Scientist: The target is Gp64 from Naesvirus.

Target sequence: MPQPTNTELAARYKKLPVDQFTITELTDALGVEVSAALLGTSKRAVYTVRNTNVLGIERHKLLIDAVRSKETECRERLLFMLQRRERREASRAAKAARADDKQ

Starting nanobody: QVQLQESGGGLVQAGGSLRLSCAASGSIRSILSMGWYRQAPGKQRELLASINGDDKIYYADSVKDRFTISRDNAKNTVYLQINSLKPEDTAVYYCNSISTDSDGDFGVYWGQGTQVTVSS

Colleague: The structures are predicted, and every outcome comes from scoring their interfaces, not from measurement.

Scientist: Numbering each chain sequentially, the first round pairs the nanobody mutations Tyr58Glu and Ile98Val. Tyr58, in CDR2, rests on target Glu58 and Leu62, and Ile98, in CDR3, on target Val34 and Leu38. What happens?

Colleague: The pair scores far below the starting design, with no reliable binding pose. Glutamate may repel target Glu58 and valine may leave a gap, but their effects can't be separated.

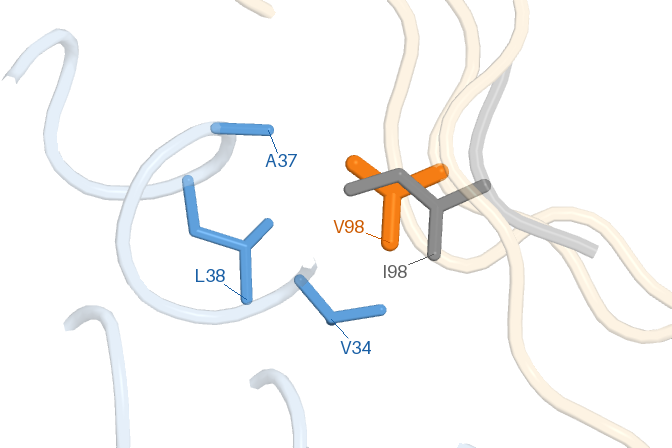
Ile98Val beside target Val34, Ala37 and Leu38, with the old side chain gray, the new one orange and target residues blue. Only one of the repeated predictions is pictured each time, with dashes for its possible hydrogen bonds; only those that persist from model to model count as bonds in the text.

Scientist: And Asn52Ser? This CDR2 asparagine hydrogen-bonds to the backbone of target Asp65.

Colleague: It is predicted to be deleterious, and the placement becomes uncertain. Serine may be too short to reach the target helix.

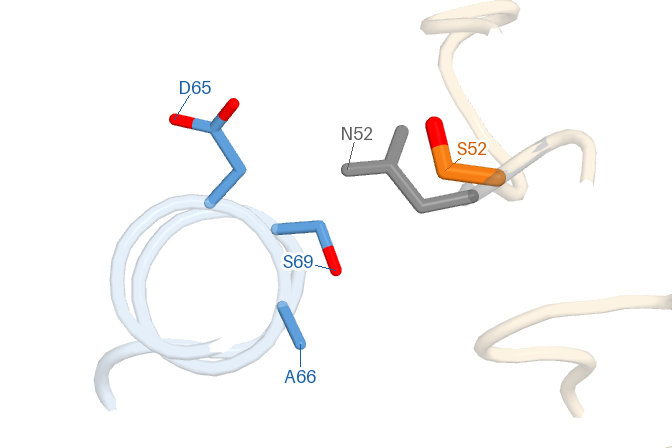
Asn52Ser with target Asp65, Ala66 and Ser69.

Scientist: In CDR3, Val108 lies against target Glu33, Val34 and Ala37. What does Val108Ala do?

Colleague: It scores far below the running best, without a dependable pose. Removing two methyl groups probably sacrifices close nonpolar packing.

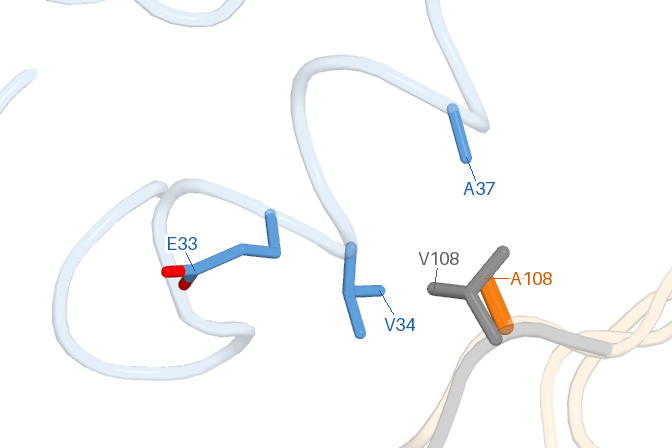
Val108Ala with target Glu33, Val34 and Ala37.

Scientist: What about Val108Trp, against those same three residues?

Colleague: That is predicted to be strongly deleterious, and no convincing complex emerges. The indole is probably too bulky for a space that suits valine.

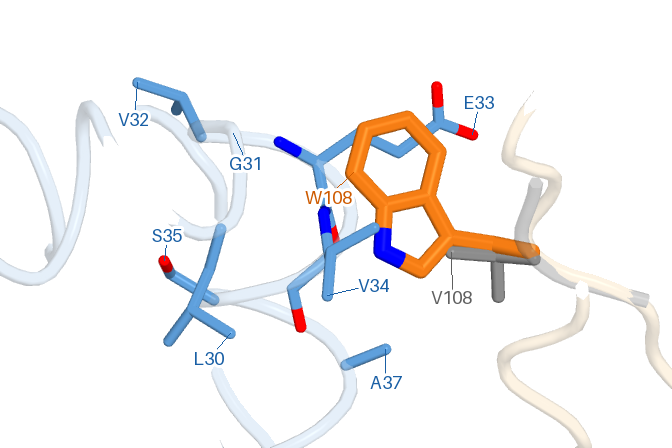
Val108Trp laid onto the earlier design's pose, near target Glu33, Val34 and Ala37.

Scientist: Next come Arg29Tyr and Ser30Asp in CDR1. Arg29 has no consistent contact, while Ser30 grazes target Lys70.

Colleague: Together they score about level with the running best and aren't kept. Tyr29 makes no lasting contact either. Asp30 forms a salt bridge with Lys70 but sits near target Glu73, so attraction and repulsion may cancel. Elsewhere, nanobody Tyr37 gains a hydrogen bond to the backbone of target Leu38, and nanobody Trp110 meets target Ala37.

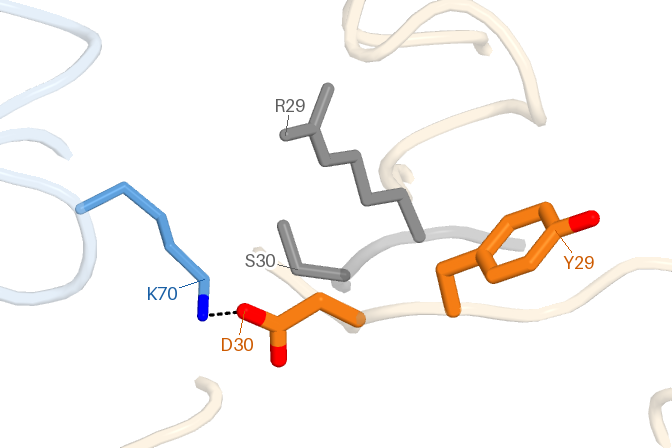
Ser30Asp and Arg29Tyr with target Lys70.

Scientist: How does Ile98Phe fare, where isoleucine meets target Val34 and Leu38?

Colleague: Far below the running best, with no trustworthy pose. Phenylalanine is hydrophobic too, but its rigid ring probably fits poorly between these helical side chains.

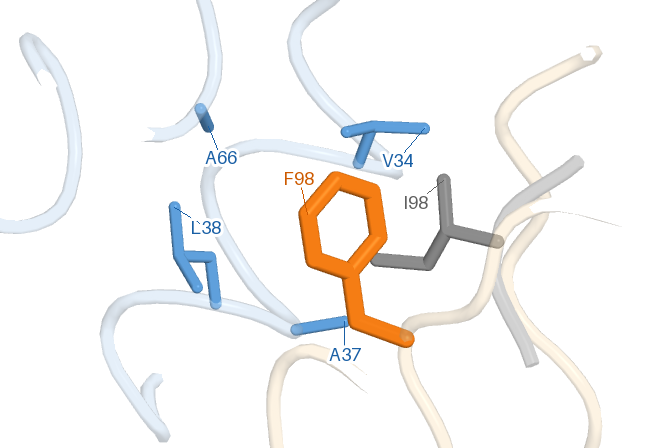
Ile98Phe with target Val34, Ala37, Leu38 and Ala66.

Scientist: Val108Asp replaces the valine touching target Glu33, Val34 and Ala37. What is the prediction?

Colleague: Strongly deleterious, and the pose is unresolved. A carboxylate would be costly to bury, especially beside Glu33. With smaller, larger and charged replacements all scoring far lower, the site seems to need a compact hydrophobic residue.

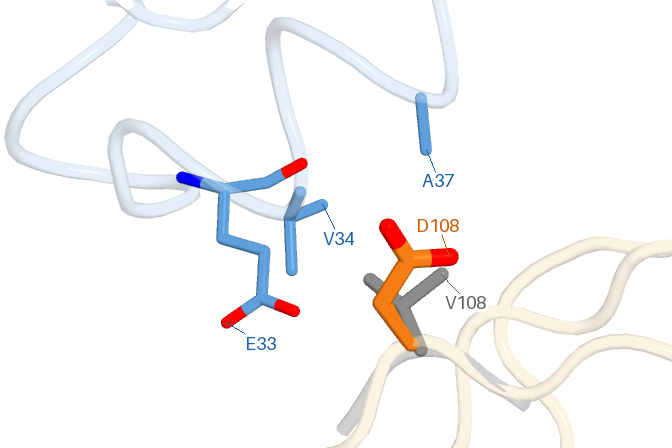
Val108Asp laid onto the earlier design's pose, beside target Glu33, Val34 and Ala37.

Scientist: Phe106, in CDR3, leans on target Lys70 and Cys74. What about Phe106Gly?

Colleague: The variant falls far below the running best and can't be placed reliably. Glycine removes the whole ring, presumably emptying that contact and loosening the loop.

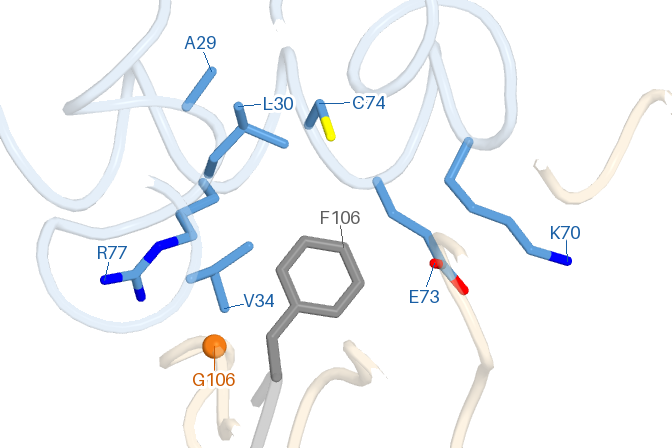
Phe106Gly with target Leu30, Val34, Lys70 and Cys74.

Scientist: And Tyr58Arg, replacing the ring that covers target Glu58 and Leu62?

Colleague: It is predicted to be highly deleterious, leaving no credible pose. Arginine could in principle pair with Glu58, but the flat ring against Leu62 seems to matter more. That would also fit the earlier glutamate variant.

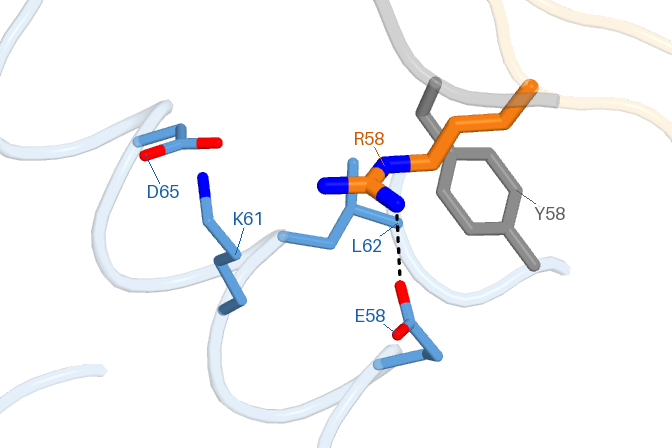
Tyr58Arg with target Glu58, Lys61, Leu62 and Asp65.

Scientist: Gly107, in CDR3, has no regular contact with the target. What does Gly107Asn do?

Colleague: It scores above the starting design and becomes the running best. Asn107 makes no regular contact either, and neighboring Val108 loses touch with target Glu33. The contacts don't explain the gain, though replacing glycine might steady the loop.

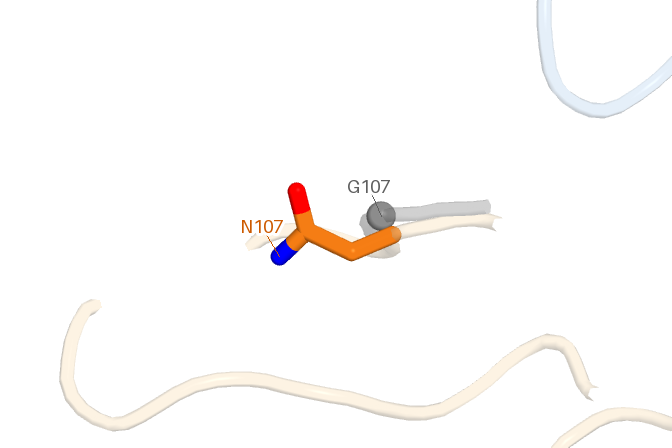
Gly107Asn, with no target residue close enough to draw.

Scientist: On that design come Asn52Leu and Ser99Thr. Asn52 bonds to the backbone of target Asp65 and now touches Ser69, while Ser99, in CDR3, has no stable contact.

Colleague: The pair is predicted to be beneficial and is carried forward. Leu52 gives up the hydrogen bond and packs against target Leu62 and Asp65. Thr99 makes no stable contact, and nanobody Asp54 eases off target Ser69. Filling space at position 52 may matter more than hydrogen bonding, which would fit serine's result, but neither mutation is tested alone.

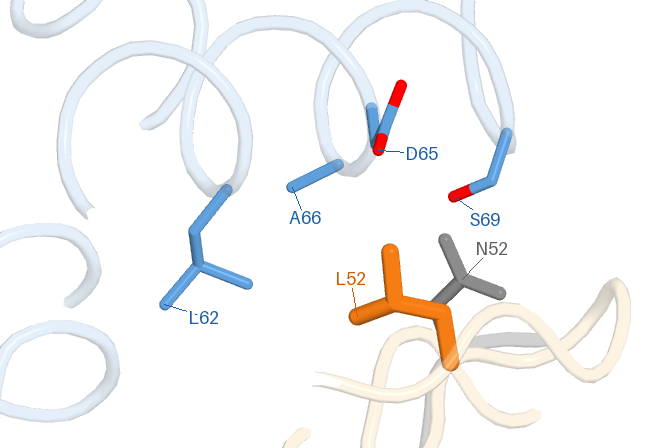
Asn52Leu with target Leu62, Asp65, Ala66 and Ser69.

Scientist: What about Ile31Met with Asp54Ser? Ile31, in CDR1, only brushes target Lys70, and Asp54, in CDR2, brushes target Ser69.

Colleague: They are predicted to be neutral, so the running best stands. Both new residues keep the same faint contacts, which may be why little changes.

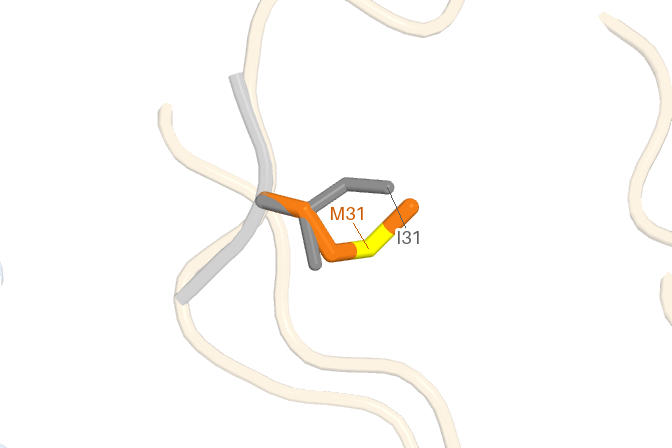
Ile31Met, with no target residue near enough to show.

Scientist: Next is Asp105Asn, at a CDR3 position with no persistent target contact.

Colleague: It scores roughly the same and is set aside. Asn105 just reaches target Arg77, so the charge here seems to count for little.

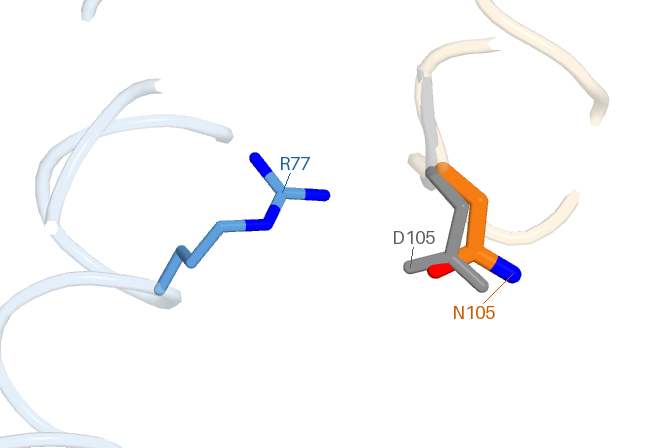
Asp105Asn with target Arg77.

Scientist: In the running best, Ser30 hydrogen-bonds to target Lys70. How does Ser30Arg compare?

Colleague: It scores below. Arg30 scarcely reaches Lys70, although nanobody Tyr37 gains packing on target Leu38. Serine and aspartate can both accept a hydrogen bond from lysine, whereas arginine brings a like charge, which plausibly explains the drop.

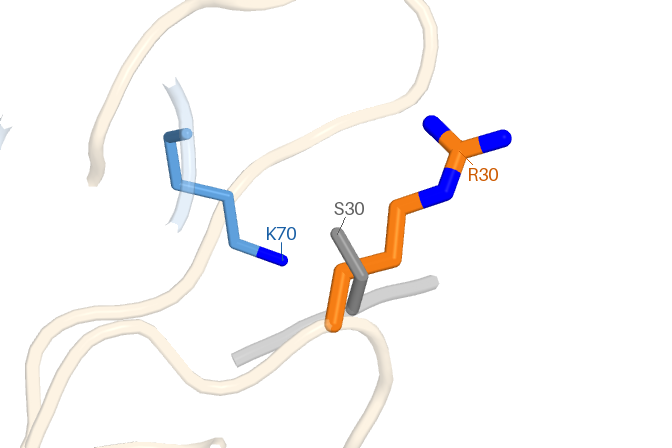
Ser30Arg with target Lys70.

Scientist: And Lys56Arg, where the CDR2 lysine lies against target Asp65?

Colleague: The prediction is neutral, so lysine stays. Arg56 keeps the packing and forms a salt bridge with Asp65, but approaches target Lys61 and Arg68. Those positive neighbors may offset the attraction.

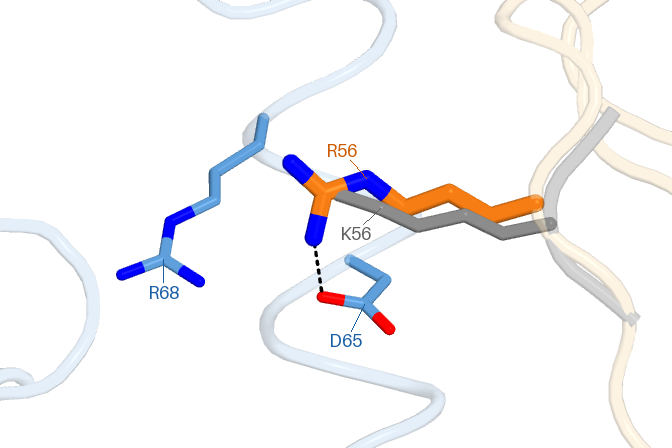
Lys56Arg with target Asp65 and Arg68.

Scientist: Phe106 now contacts target Leu30, Val34, Lys70 and Cys74. What does Phe106Leu give?

Colleague: It is predicted to be deleterious. Leucine holds on to Leu30 and Val34 but loses Lys70 and Cys74, and nanobody Leu32 comes off target Ala66. Taken with the glycine result, this suggests the full ring is needed to span both target helices.

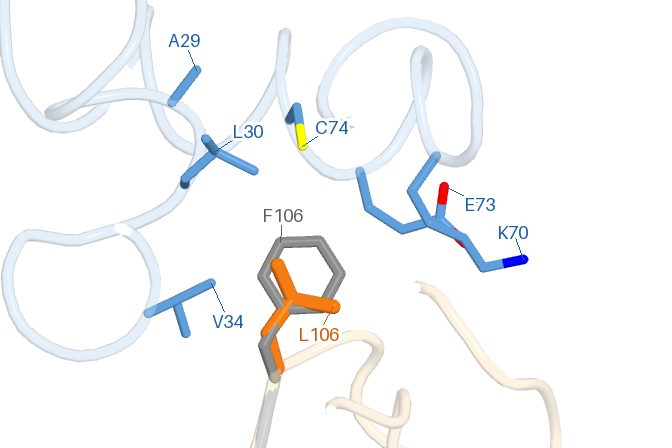
Phe106Leu with target Leu30, Val34, Lys70 and Cys74.

Scientist: What about Ile31Tyr, where isoleucine only skims target Lys70?

Colleague: It scores above the running best and replaces it. Tyr31 still only skims Lys70. Elsewhere, nanobody Tyr37 packs against target Leu38 and nanobody Asp54 returns to target Ser69, while nanobody Lys56 nears the like charge of target Arg68. Its own contact doesn't explain the gain, so the ring may act indirectly, perhaps by shaping CDR1.

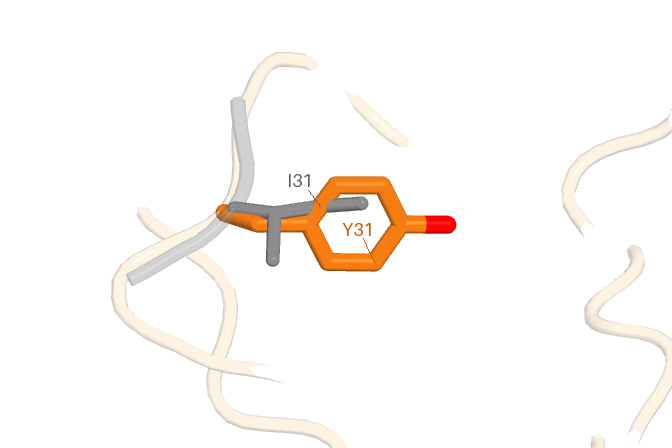
Ile31Tyr, with no target residue within drawing range.

Scientist: Which design is best overall?

Colleague: The one carrying Ile31Tyr, Asn52Leu, Ser99Thr and Gly107Asn. It scores far above the start and has a confidently predicted interface.

Its sequence: QVQLQESGGGLVQAGGSLRLSCAASGSIRSYLSMGWYRQAPGKQRELLASILGDDKIYYADSVKDRFTISRDNAKNTVYLQINSLKPEDTAVYYCNSITTDSDGDFNVYWGQGTQVTVSS

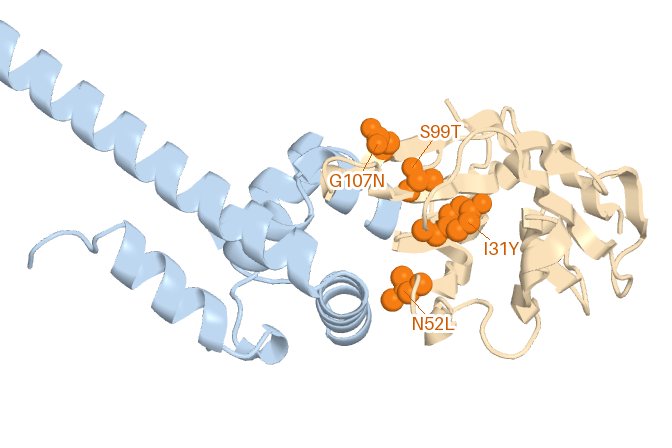
The final complex, with the target pale blue, the nanobody pale orange and side chains that differ from the start as orange spheres.

Scientist: So what does this target want from a binder?

Colleague: The predictions favor closely fitted nonpolar side chains against its helices. In CDR3, that means branched aliphatic residues, Ile98 and Val108, over target Val34, Ala37 and Leu38, and aromatic Phe106 bridging target Leu30 and Val34 to Lys70 and Cys74. In CDR2, Tyr58 and Leu52 cover target Leu62, though leucine's benefit is seen only alongside Thr99.

Around that core, nanobody Leu32 meets target Ala66 and Lys70, and framework Tyr37 hydrogen-bonds to the backbone of target Ala37 and Leu38. A small hydrogen-bond acceptor at position 30 suits target Lys70, and either lysine or arginine at 56 suits target Asp65. Tyr31 and Asn107 are favored despite little or no direct contact.

The predictions argue against shrinking 52, 106 or 108, putting bulky rings at 98 or 108, placing charge at 58 or 108, and setting arginine opposite target Lys70. New salt bridges bring no predicted gain here when a like charge sits nearby.